# Reading a Nanobody Interface, One Mutation at a Time

## The target and its site

The target is a DUF3224 domain-containing protein from Micromonosporaceae; the sequence used may be one domain of it. The binder is a nanobody of 112 residues. Every structure and every binding effect described here is computed by a model, not measured at the bench. Both chains are numbered sequentially, so binder numbers will not match standard antibody schemes.

Target sequence: MTERATGTFTTAFEPLTSDDETIGRMRVRKTISGDLTGSGVAEMMSVGTAVEGSAGYVAIDRITGTLGGRQGSFVLQHFGLMARGQGTLTVSVVPDSGTGELTGLTGFFDIVNENGVHTYTFDYELS

Starting binder: EVQLVESGGGLVQAGGSLRLSCVASGIKLHGFVMAWYRQPPGNERDWVATILGGDIYYADSVKGRFTVSRDNAKNTLYLQMNSLEPEDTATYYCWDASRNIWGQGTLVTVSS

The two are predicted to dock like this:
Amino acid sequence: MTERATGTFTTAFEPLTSDDETIGRMRVRKTISGDLTGSGVAEMMSVGTAVEGSAGYVAIDRITGTLGGRQGSFVLQHFGLMARGQGTLTVSVVPDSGTGELTGLTGFFDIVNENGVHTYTFDYELS
Amino acid sequence: EVQLVESGGGLVQAGGSLRLSCVASGIKLHGFVMAWYRQPPGNERDWVATILGGDIYYADSVKGRFTVSRDNAKNTLYLQMNSLEPEDTATYYCWDASRNIWGQGTLVTVSS
């Protein structure tokens, strides 16, 4: 049975050092509110290209908190691409990363910026 | 040589506005992730704002007062600072995450 969680989040970005000067590295800390309440810590890598608006990023994002009254943790994987200003983003639960009451969690995360407020929709299942 | 150079700092009264510029030289400014940070006197560097692709994130302390924008034709990243408070006094730095390059900073002093 697919369930839906919605809410908002805020972020803070911390630069990290990288041995390869062409790869950007940063730690992203999230405070998450709404149906999913808790915190997230992600490590992100990004690269720009010589073509304006073409770039990519990946991130591993560990979330700890409460989802629909269930306590635990899980991991999200981000896969983002931009091709000359046209972007795609997939954010999904890493298989079997759920702990505690979130064991067996699967799902997909969608993120929207509405007038400076970042909102999410998390469509998930517990097996 | 590749450099980021901030400018536009100065002394301003509380409630005033300033626009900071970060000009890239030696390359075109096309970084996927660009950011503004600030270092208040005697304190650690604070995060101000980040552009991530087409999205912009702001620290809670500046949200609604500061606006980041980019002008690719002028090879410049901007920070528009409105409703300045004495707590905004700091040296402001821009950062290009793709090249891990920092500017030298520009001082903003907000007097009460």
């Amino acid at each position: 049975m697919t369930e839906r969680a919605t809410g908002t989040f805020t972020t803070a970005f911390e630069p990290l050092t990288s041995d390869d000067e062409t790869i950007g590295r940063m730690r992203v800390r999230k405070t998450i509110s709404g149906d999913l309440t808790g915190s997230g810590v992600a490590e992100m890598m990004s690269v720009g290209t010589a073509v304006e608006g073409s770039a990519g990023y990946v991130a591993i994002d560990r979330i700890t908190g409460t989802l629909g009254g269930r306590q635990g943790s899980f991991v999200l994987q981000h896969f983002g691409l931009m091709a000359r200003g046209q972007g795609t983003l997939t954010v999904s639960v890493v298989p079997d990363s759920g702990t505690g009451e979130l064991t067996g969690l699967t799902g997909f995360f969608d993120i929207v910026n509405e007038n400076g407020v970042h909102t999410y929709t998390f469509d998930y299942e517990l097996s | 040589e590749v450099q980021l150079v901030e400018s536009g700092g100065g002394l301003v009264q509380a409630g005033g506005s300033l626009r900071l510029s970060c000009v890239a030289s030696g390359i075109k400014l096309h970084g996927f992730v660009m950011a503004w940070y600030r270092q208040p006197p005697g304190n650690e560097r604070d995060w101000v704002a980040t552009i991530l692709g087409g999205d912009i994130y702001y620290a809670d302390s500046v949200k609604g007062r500061f606006t980041v924008s980019r002008d690719n034709a002028k090879n410049t990243l901007y920070l528009q600072m409105n409703s300045l408070e004495p707590e905004d006094t700091a040296t402001y730095y821009c950062w290009d995450a793709s090249r891990n390059i920092w500017g030298q900073g520009t001082l903003v002093t907000v007097s009460s």

The starting binder lies across a sheet of the target. Its strands offer nonpolar surface at F13, P15, M26, M44 and Y57, with polar N113 and H118 at one side and a loop carrying T49, A50 and E52 at another. Framework residues W47 and W102 rest on the F13 and P15 region, and the three CDRs cover the rest. Each design below changes one or two binder residues in the working design, the best version so far.

## CDR2 and the tip of CDR1

The first design carries L52R and Y57A, both in CDR2. The binder's L52 rests on the target's M44, while its Y57 touches T11, F13 and H118. Provided L52R and Y57A are present, the binder's hold on the target is predicted to loosen greatly, and the working design stays as it was. Neither new side chain gets a reliable placement. Arginine probably brings an unwelcome charge to a nonpolar spot, though the loss of the tyrosine ring could matter as much.

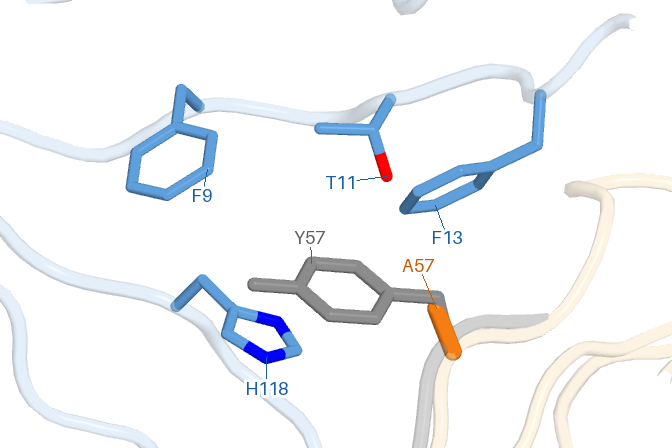
Y57A laid onto the earlier design's pose, near target residues F9, T11, F13 and H118; the old side chain is gray, the new one orange and the target's residues blue. Dashes in these pictures mark polar contacts in a single prediction; a bond that most other predictions lack is treated as absent in the text.

The next design pairs F32Y in CDR1 with A97V in CDR3. F32 sits against the target's A55, G56, Y57 and M82; A97 only grazes I23, G24 and M26. If the binder is edited by F32Y and A97V, it is predicted to bind the target more strongly, and both mutations are carried forward. Y32 now meets G48 and A55, and its side chain hydrogen-bonds to the backbone of T49 and V51. V97 makes fuller contact with G24 and M26. Added polarity at 32 and added nonpolar bulk at 97 are both plausible causes, and the pair does not separate them.

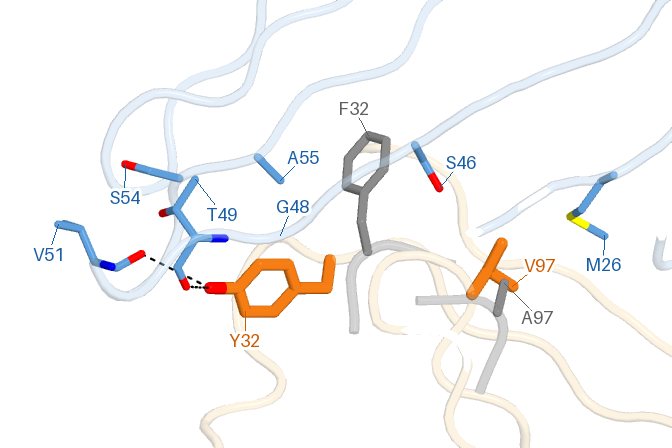
F32Y and A97V beside target residues M26, S46, G48, T49, V51, S54 and A55.

## CDR3 and the base of CDR2

Now consider W95F with V97T, two CDR3 mutations. W95 lies against the target's P15 and M26, and V97 against G24 and M26. The predicted call on W95F and V97T is that together they reduce binding severely, so neither is kept. The model finds no dependable position for either residue. A likely factor is that threonine puts a polar group where valine offered a nonpolar one, but the smaller ring at 95 may share the blame.

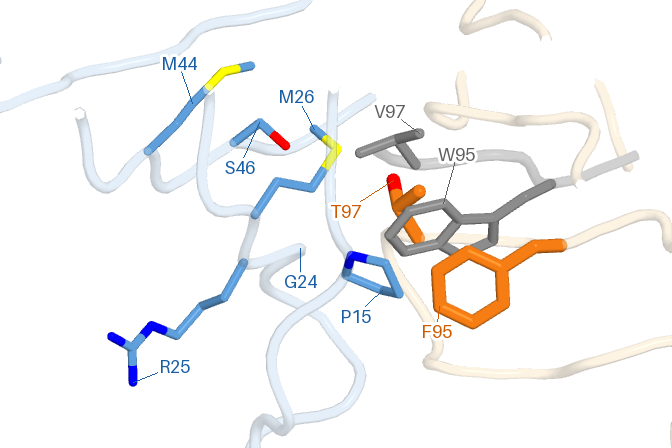
W95F and V97T near target residues P15, G24, R25, M26, M44 and S46.

The following design has T50L in CDR2 and S98L in CDR3. T50 touches the target's F13. S98 leans on V47, and its backbone hydrogen-bonds with the backbone of G48. With T50L and S98L in place, the binder is predicted to bind the target much less readily; the working design is unchanged. Both leucines are left without a trustworthy placement. Leucine is bulkier than either residue it replaces, which may be the difficulty, at one position or at both.

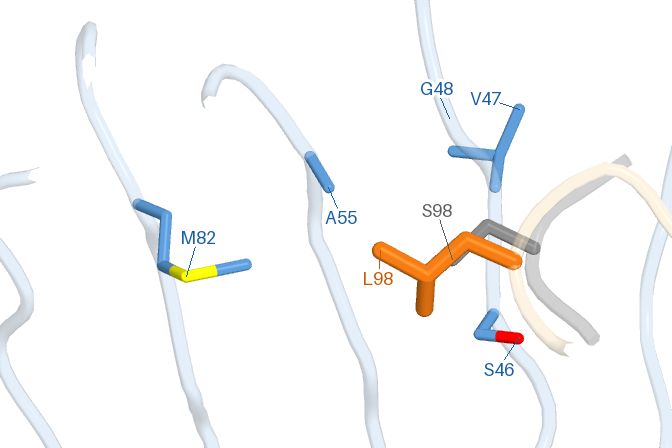
S98L near target residues S46, V47, G48, A55 and M82.

The same two positions change again, this time to T50D and S98Y. The contacts at stake are the same: F13 for T50, V47 and G48 for S98. The thing to know about T50D and S98Y is that they are predicted to weaken the interaction with the target drastically, and they are dropped. Again neither side chain is placed with confidence. An aspartate would set a negative charge beside nonpolar F13, a probable penalty, though the large tyrosine is an equally open suspect.

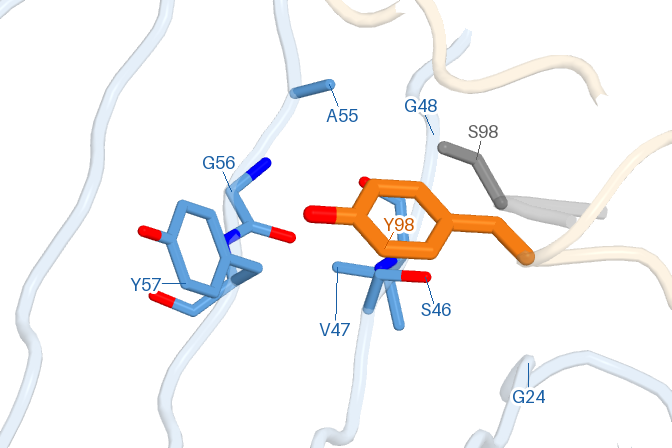
S98Y laid onto the earlier design's pose, near target residues G24, S46, V47, G48, A55, G56 and Y57.

## CDR2 across the sheet

The next design joins G53I to Y57F. G53 just brushes the target's M82, while the binder's Y57 touches F9, T11, F13 and H118. Provided G53I and Y57F are present, the hold on the target is expected to loosen by a wide margin, so the working design stands. I53 does reach the target's Y57 and M82, and F57 keeps all its contacts but F9. The whole binder shifts, however, and Y37 in the framework loses P15. Removing the tyrosine's polar hydroxyl may contribute, but the pair leaves the cause open.

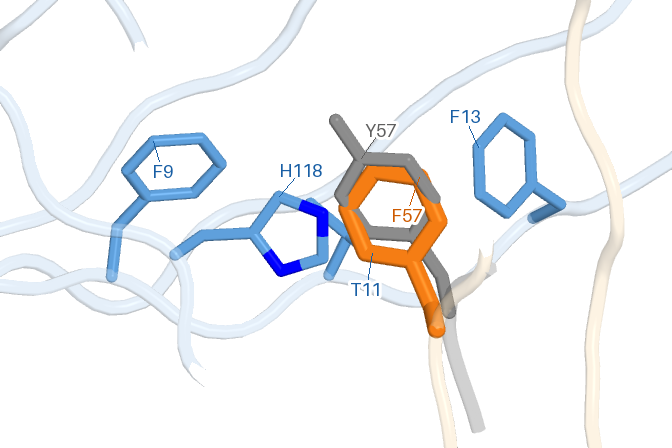
Y57F near target residues F9, T11, F13 and H118.

L52Y comes next, alone. In the working design L52 touches the target's Y57. If the binder is edited by L52Y, it is predicted to bind the target far less strongly, and leucine stays. The tyrosine has no settled position in the model. Its larger, partly polar side chain probably fits poorly where a compact nonpolar one sat.

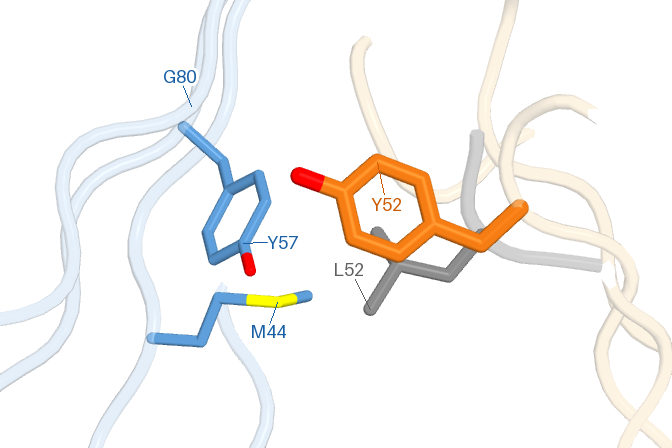
L52Y laid onto the earlier design's pose, near target residues M44, Y57 and G80.

Another design combines L52K with V97I. L52 still faces the target's Y57, and V97 covers G24 and M26. The predicted call on L52K and V97I is a severe loss of binding, and nothing is carried forward. Neither residue gains a clear placement. Lysine's positive charge likely suits this nonpolar patch badly; whether isoleucine also does harm cannot be read from the pair.

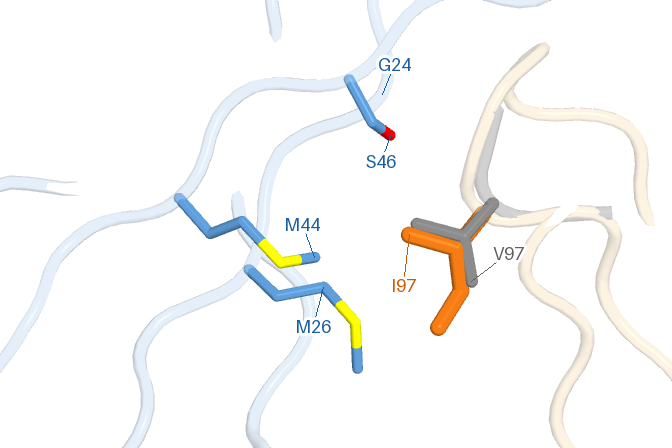
V97I laid onto the earlier design's pose, near target residues G24, M26, M44 and S46.

The next pair is G53L and S98N. G53 barely meets the target's M82. S98 touches V47 and, through its backbone, bonds to the backbone of G48. Carrying G53L and S98N, the binder is predicted to bind the target more readily, and both become part of the working design. L53 now covers A55 and Y57 of the target. N98 keeps V47, and its side chain hydrogen-bonds to S46, both backbone and side chain. The likely gain is nonpolar cover at one site and polar pairing at the other, in unknown shares.

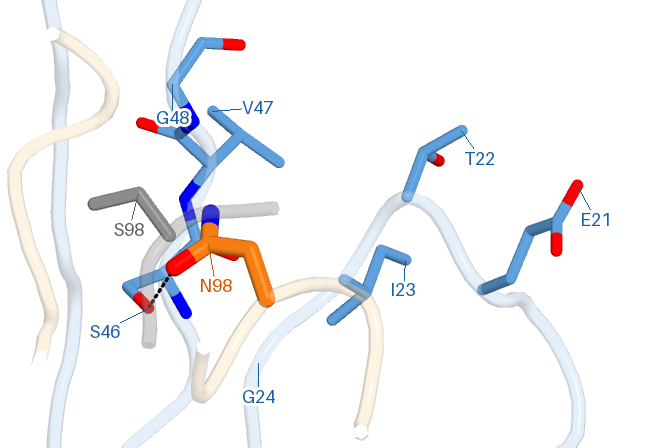
S98N near target residues E21, T22, I23, G24, S46, V47 and G48.

L52M tests a subtler swap. L52 now touches both M44 and Y57 of the target. The thing to know about L52M is that it is predicted to weaken the interaction with the target greatly, so leucine is retained. M52 touches the same two residues, so its own contacts do not explain the result. Nearby, H30 loses T49 and A50, and N72 loses its hydrogen bond to E52, which may be part of the cost.

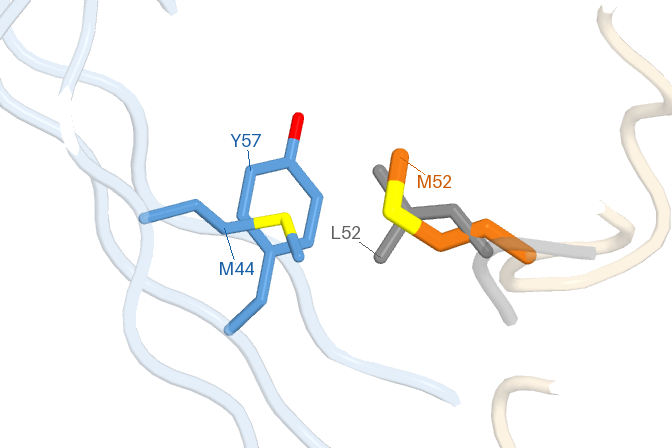
L52M near target residues M44 and Y57.

## Across the three CDRs

Here Y32K in CDR1 accompanies L52I in CDR2. Y32 touches the target's G53 and A55; L52 covers M44 and Y57. Provided Y32K and L52I are present, the binder's grip is predicted to slacken dramatically, and the working design remains. K32 moves to G48 and hydrogen-bonds to the backbone of T49, while I52 keeps both of its neighbors. Trading an aromatic ring for a flexible charged chain is a plausible cause, but the change at 52 is not ruled out.

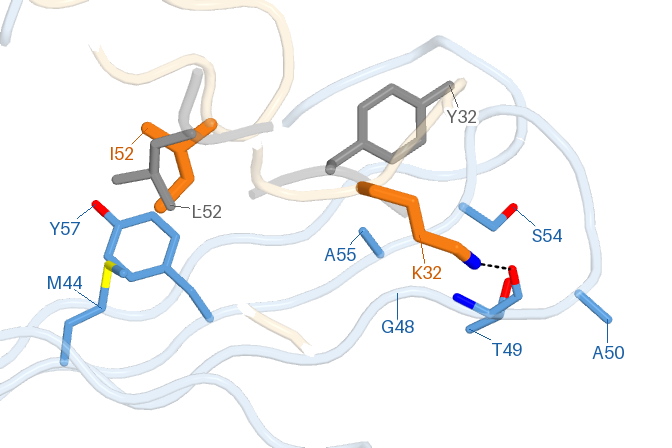
Y32K and L52I near target residues M44, G48, T49, A50, S54, A55 and Y57.

V97I now appears by itself. V97 lies against the target's G24 and M26. If the binder is edited by V97I alone, it is predicted to bind the target far less strongly, so valine stays. I97 still meets G24 and M26, and the listed contacts offer no explanation. The extra carbon may simply be more bulk than the space allows.

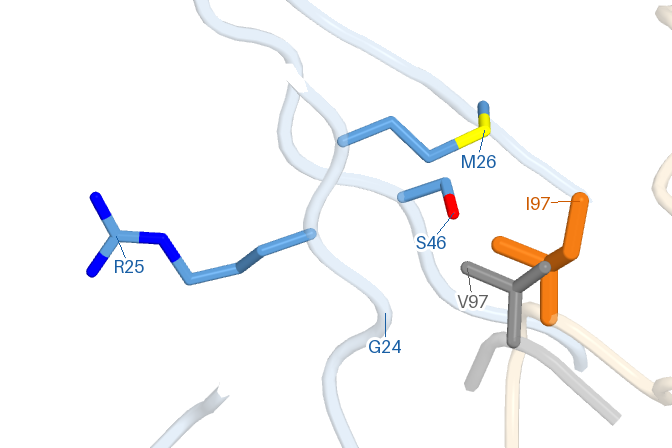
V97I near target residues G24, R25, M26 and S46.

The next design has L52F and N98S, the second restoring the original serine. L52 covers M44 and Y57 of the target; N98 bonds to S46 and touches V47. The predicted call on L52F with N98S is a drastic reduction in binding, and both are set aside. No firm placement emerges for either. Phenylalanine is bulkier than leucine and may not fit, though losing the asparagine could also count.

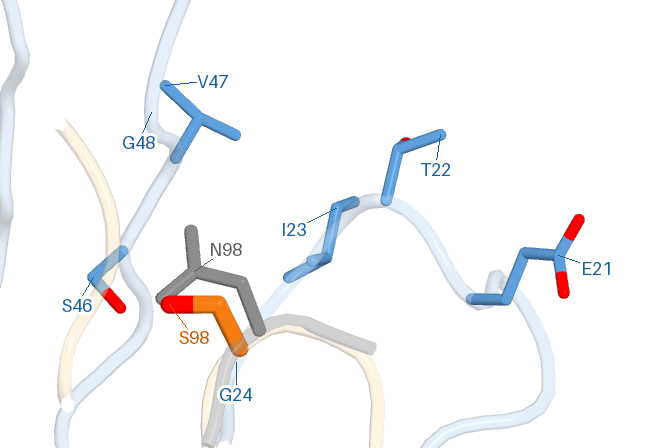
N98S laid onto the earlier design's pose, near target residues E21, T22, I23, G24, S46, V47 and G48.

## The H118 side

Y32S and Y57W are made together. Y32 touches the target's G53 and A55, and the binder's Y57 touches T11, F13 and H118. With Y32S and Y57W in place, the binder is predicted to bind the target less readily, and the working design holds its place. W57 keeps its neighbors and adds F9, but S32 makes no lasting contact. Serine is probably too small to replace the tyrosine, although the tryptophan is not cleared.

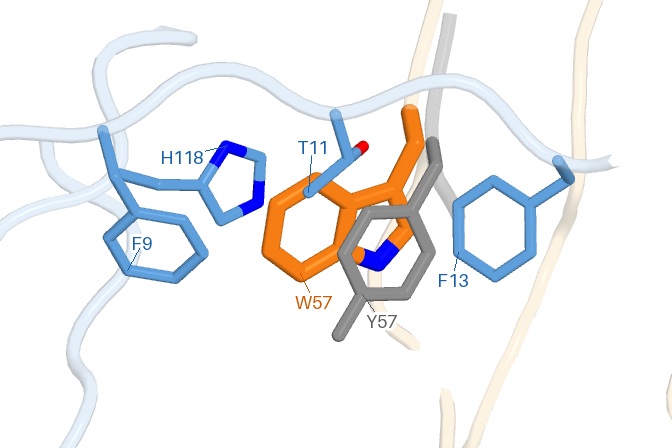
Y57W near target residues F9, T11, F13 and H118.

D55T is a single mutation in CDR2. D55 hydrogen-bonds to both N113 and H118 of the target. The thing to know about D55T is that it is predicted to weaken the interaction with the target heavily, so aspartate is kept. T55 still bonds to N113 but no longer reaches H118. Losing that polar contact, along with the negative charge, is the likely reason.

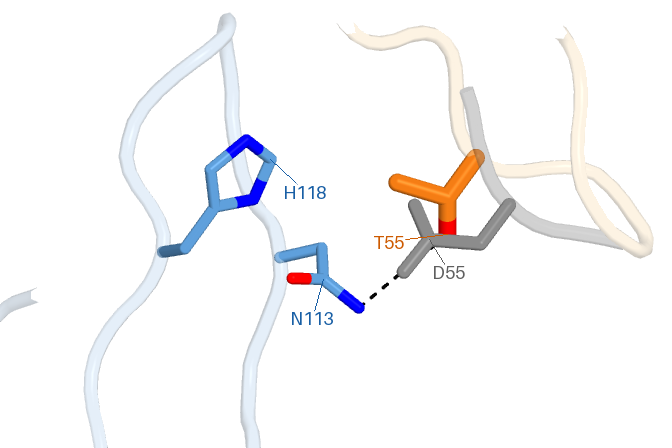
D55T near target residues N113 and H118.

Next come Y57D and V97M. The binder's Y57 lies on T11, F13 and H118 of the target, V97 on G24 and M26. Provided Y57D and V97M are present, the binder's hold is predicted to loosen profoundly, and neither is adopted. The model commits to no position for either residue. Aspartate gives up an aromatic ring for a charge beside F13, a likely fault, with the longer methionine a possible second one.

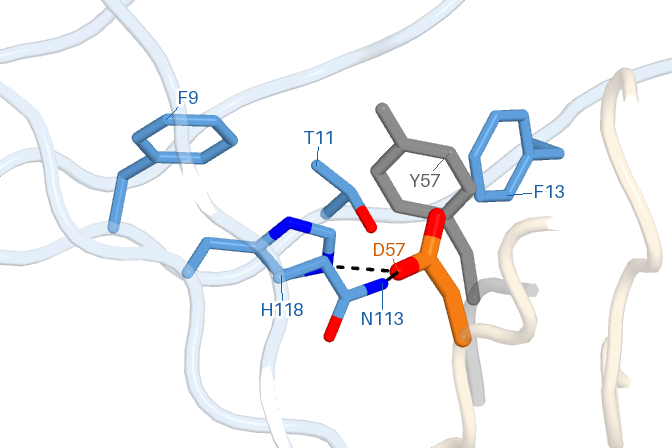
Y57D near target residues F9, T11, F13, N113 and H118.

Y57W returns, now with N98D. The binder's Y57 has the same three neighbors, and N98 bonds to S46 while touching V47. If the binder is edited by Y57W and N98D, it is predicted to bind the target less strongly, and the working design is kept. W57 again adds F9. D98 keeps V47 and a bond to the S46 side chain, and gains one to the backbone of G48. These contacts look adequate, so they do not account for the loss.

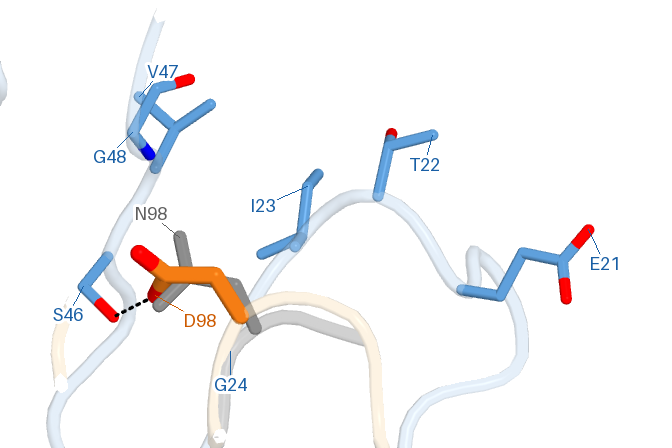
N98D near target residues E21, T22, I23, G24, S46, V47 and G48.

## The CDR1 loop

Y32F is paired with Y58H at the end of CDR2. Y32 touches the target's G53 and A55, and Y58 just grazes T11. The predicted call on Y32F and Y58H is that they do next to nothing to binding, so the working design is left alone. F32 spreads over A55, G56, Y57, G80, L81 and M82, while H58 still only grazes T11. Elsewhere H30 loses T49 and A50, and D55 loses H118. Gains and losses may roughly cancel.

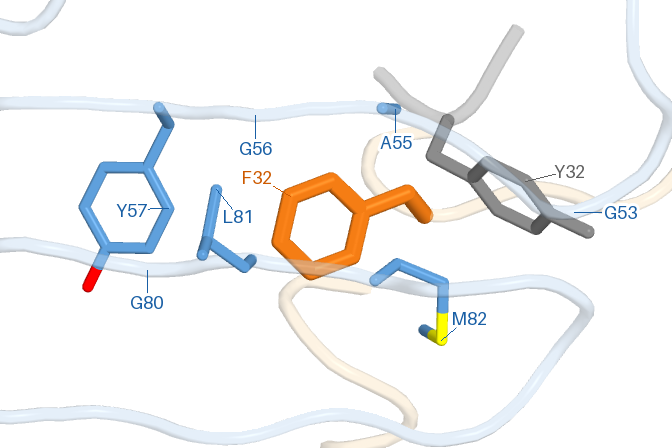
Y32F near target residues G53, A55, G56, Y57, G80, L81 and M82.

G31F changes a CDR1 glycine that has no steady contact with the target. Carrying G31F, the binder is predicted to bind the target more readily, and the mutation joins the working design. F31 makes no steady contact either, so any benefit is probably indirect. Beside it, Y32 gains G48 and hydrogen bonds to the backbone of T49 and V51, although H30 gives up T49 and A50.

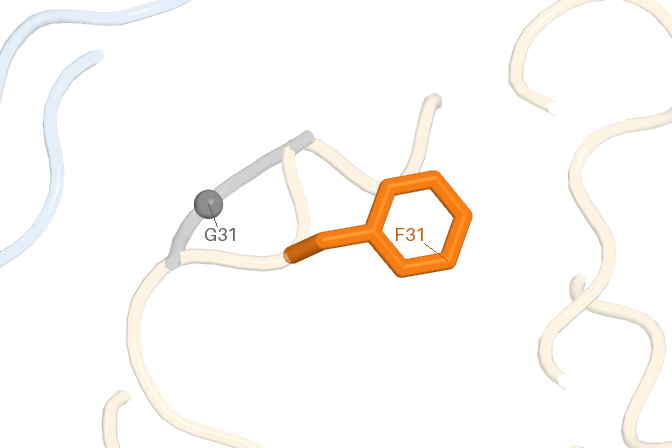
G31F, with the old binder laid onto the new pose; no target residue is close enough to be drawn.

## The complete interface

The best design overall carries G31F, F32Y, G53L, A97V and S98N, and is predicted to bind far more strongly than the starting binder.

Final binder: EVQLVESGGGLVQAGGSLRLSCVASGIKLHFYVMAWYRQPPGNERDWVATILLGDIYYADSVKGRFTVSRDNAKNTLYLQMNSLEPEDTATYYCWDVNRNIWGQGTLVTVSS

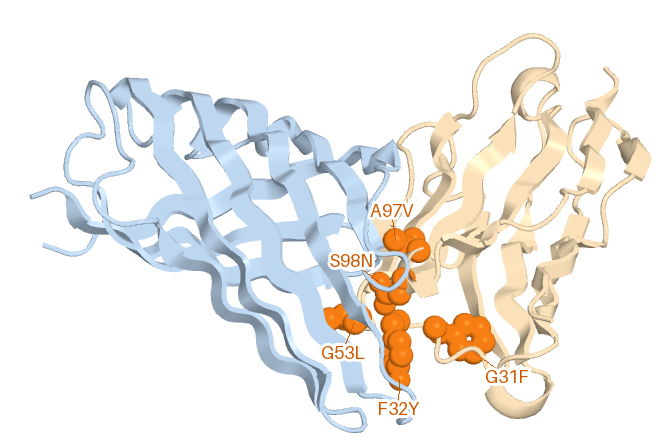
The whole final complex, with the target pale blue, the binder pale orange and the side chains that differ from the start shown as orange spheres.

## What this target wants from a binder

The predictions favor a nonpolar center with polar contacts around it. At 52, keep leucine: every replacement fares far worse, including tyrosine and methionine on their own. At 97, valine is favored; isoleucine alone is costly, and threonine and methionine fail in company. At 95, tryptophan is the safer choice, though phenylalanine was tried only alongside V97T.

At the H118 side, D55 deserves protection, since threonine alone costs a great deal. Tyrosine at 57 also looks best: alanine, phenylalanine, aspartate and tryptophan all appear in weaker designs, but always with a partner. Threonine at 50 carries a similar caution.

Toward the T49 loop, an aromatic residue at 32 is favored. Tyrosine and phenylalanine are not clearly separated, while lysine and serine appear only in weaker pairs. Leucine at 53 and asparagine at 98 arrive together, so their shares are unknown, and bulky or charged residues at 98 do poorly in combination. Phenylalanine at 31 helps by itself, apparently without touching the target.

Above all, avoid putting charge or extra bulk against the nonpolar center, and do not assume that a preserved contact means preserved binding.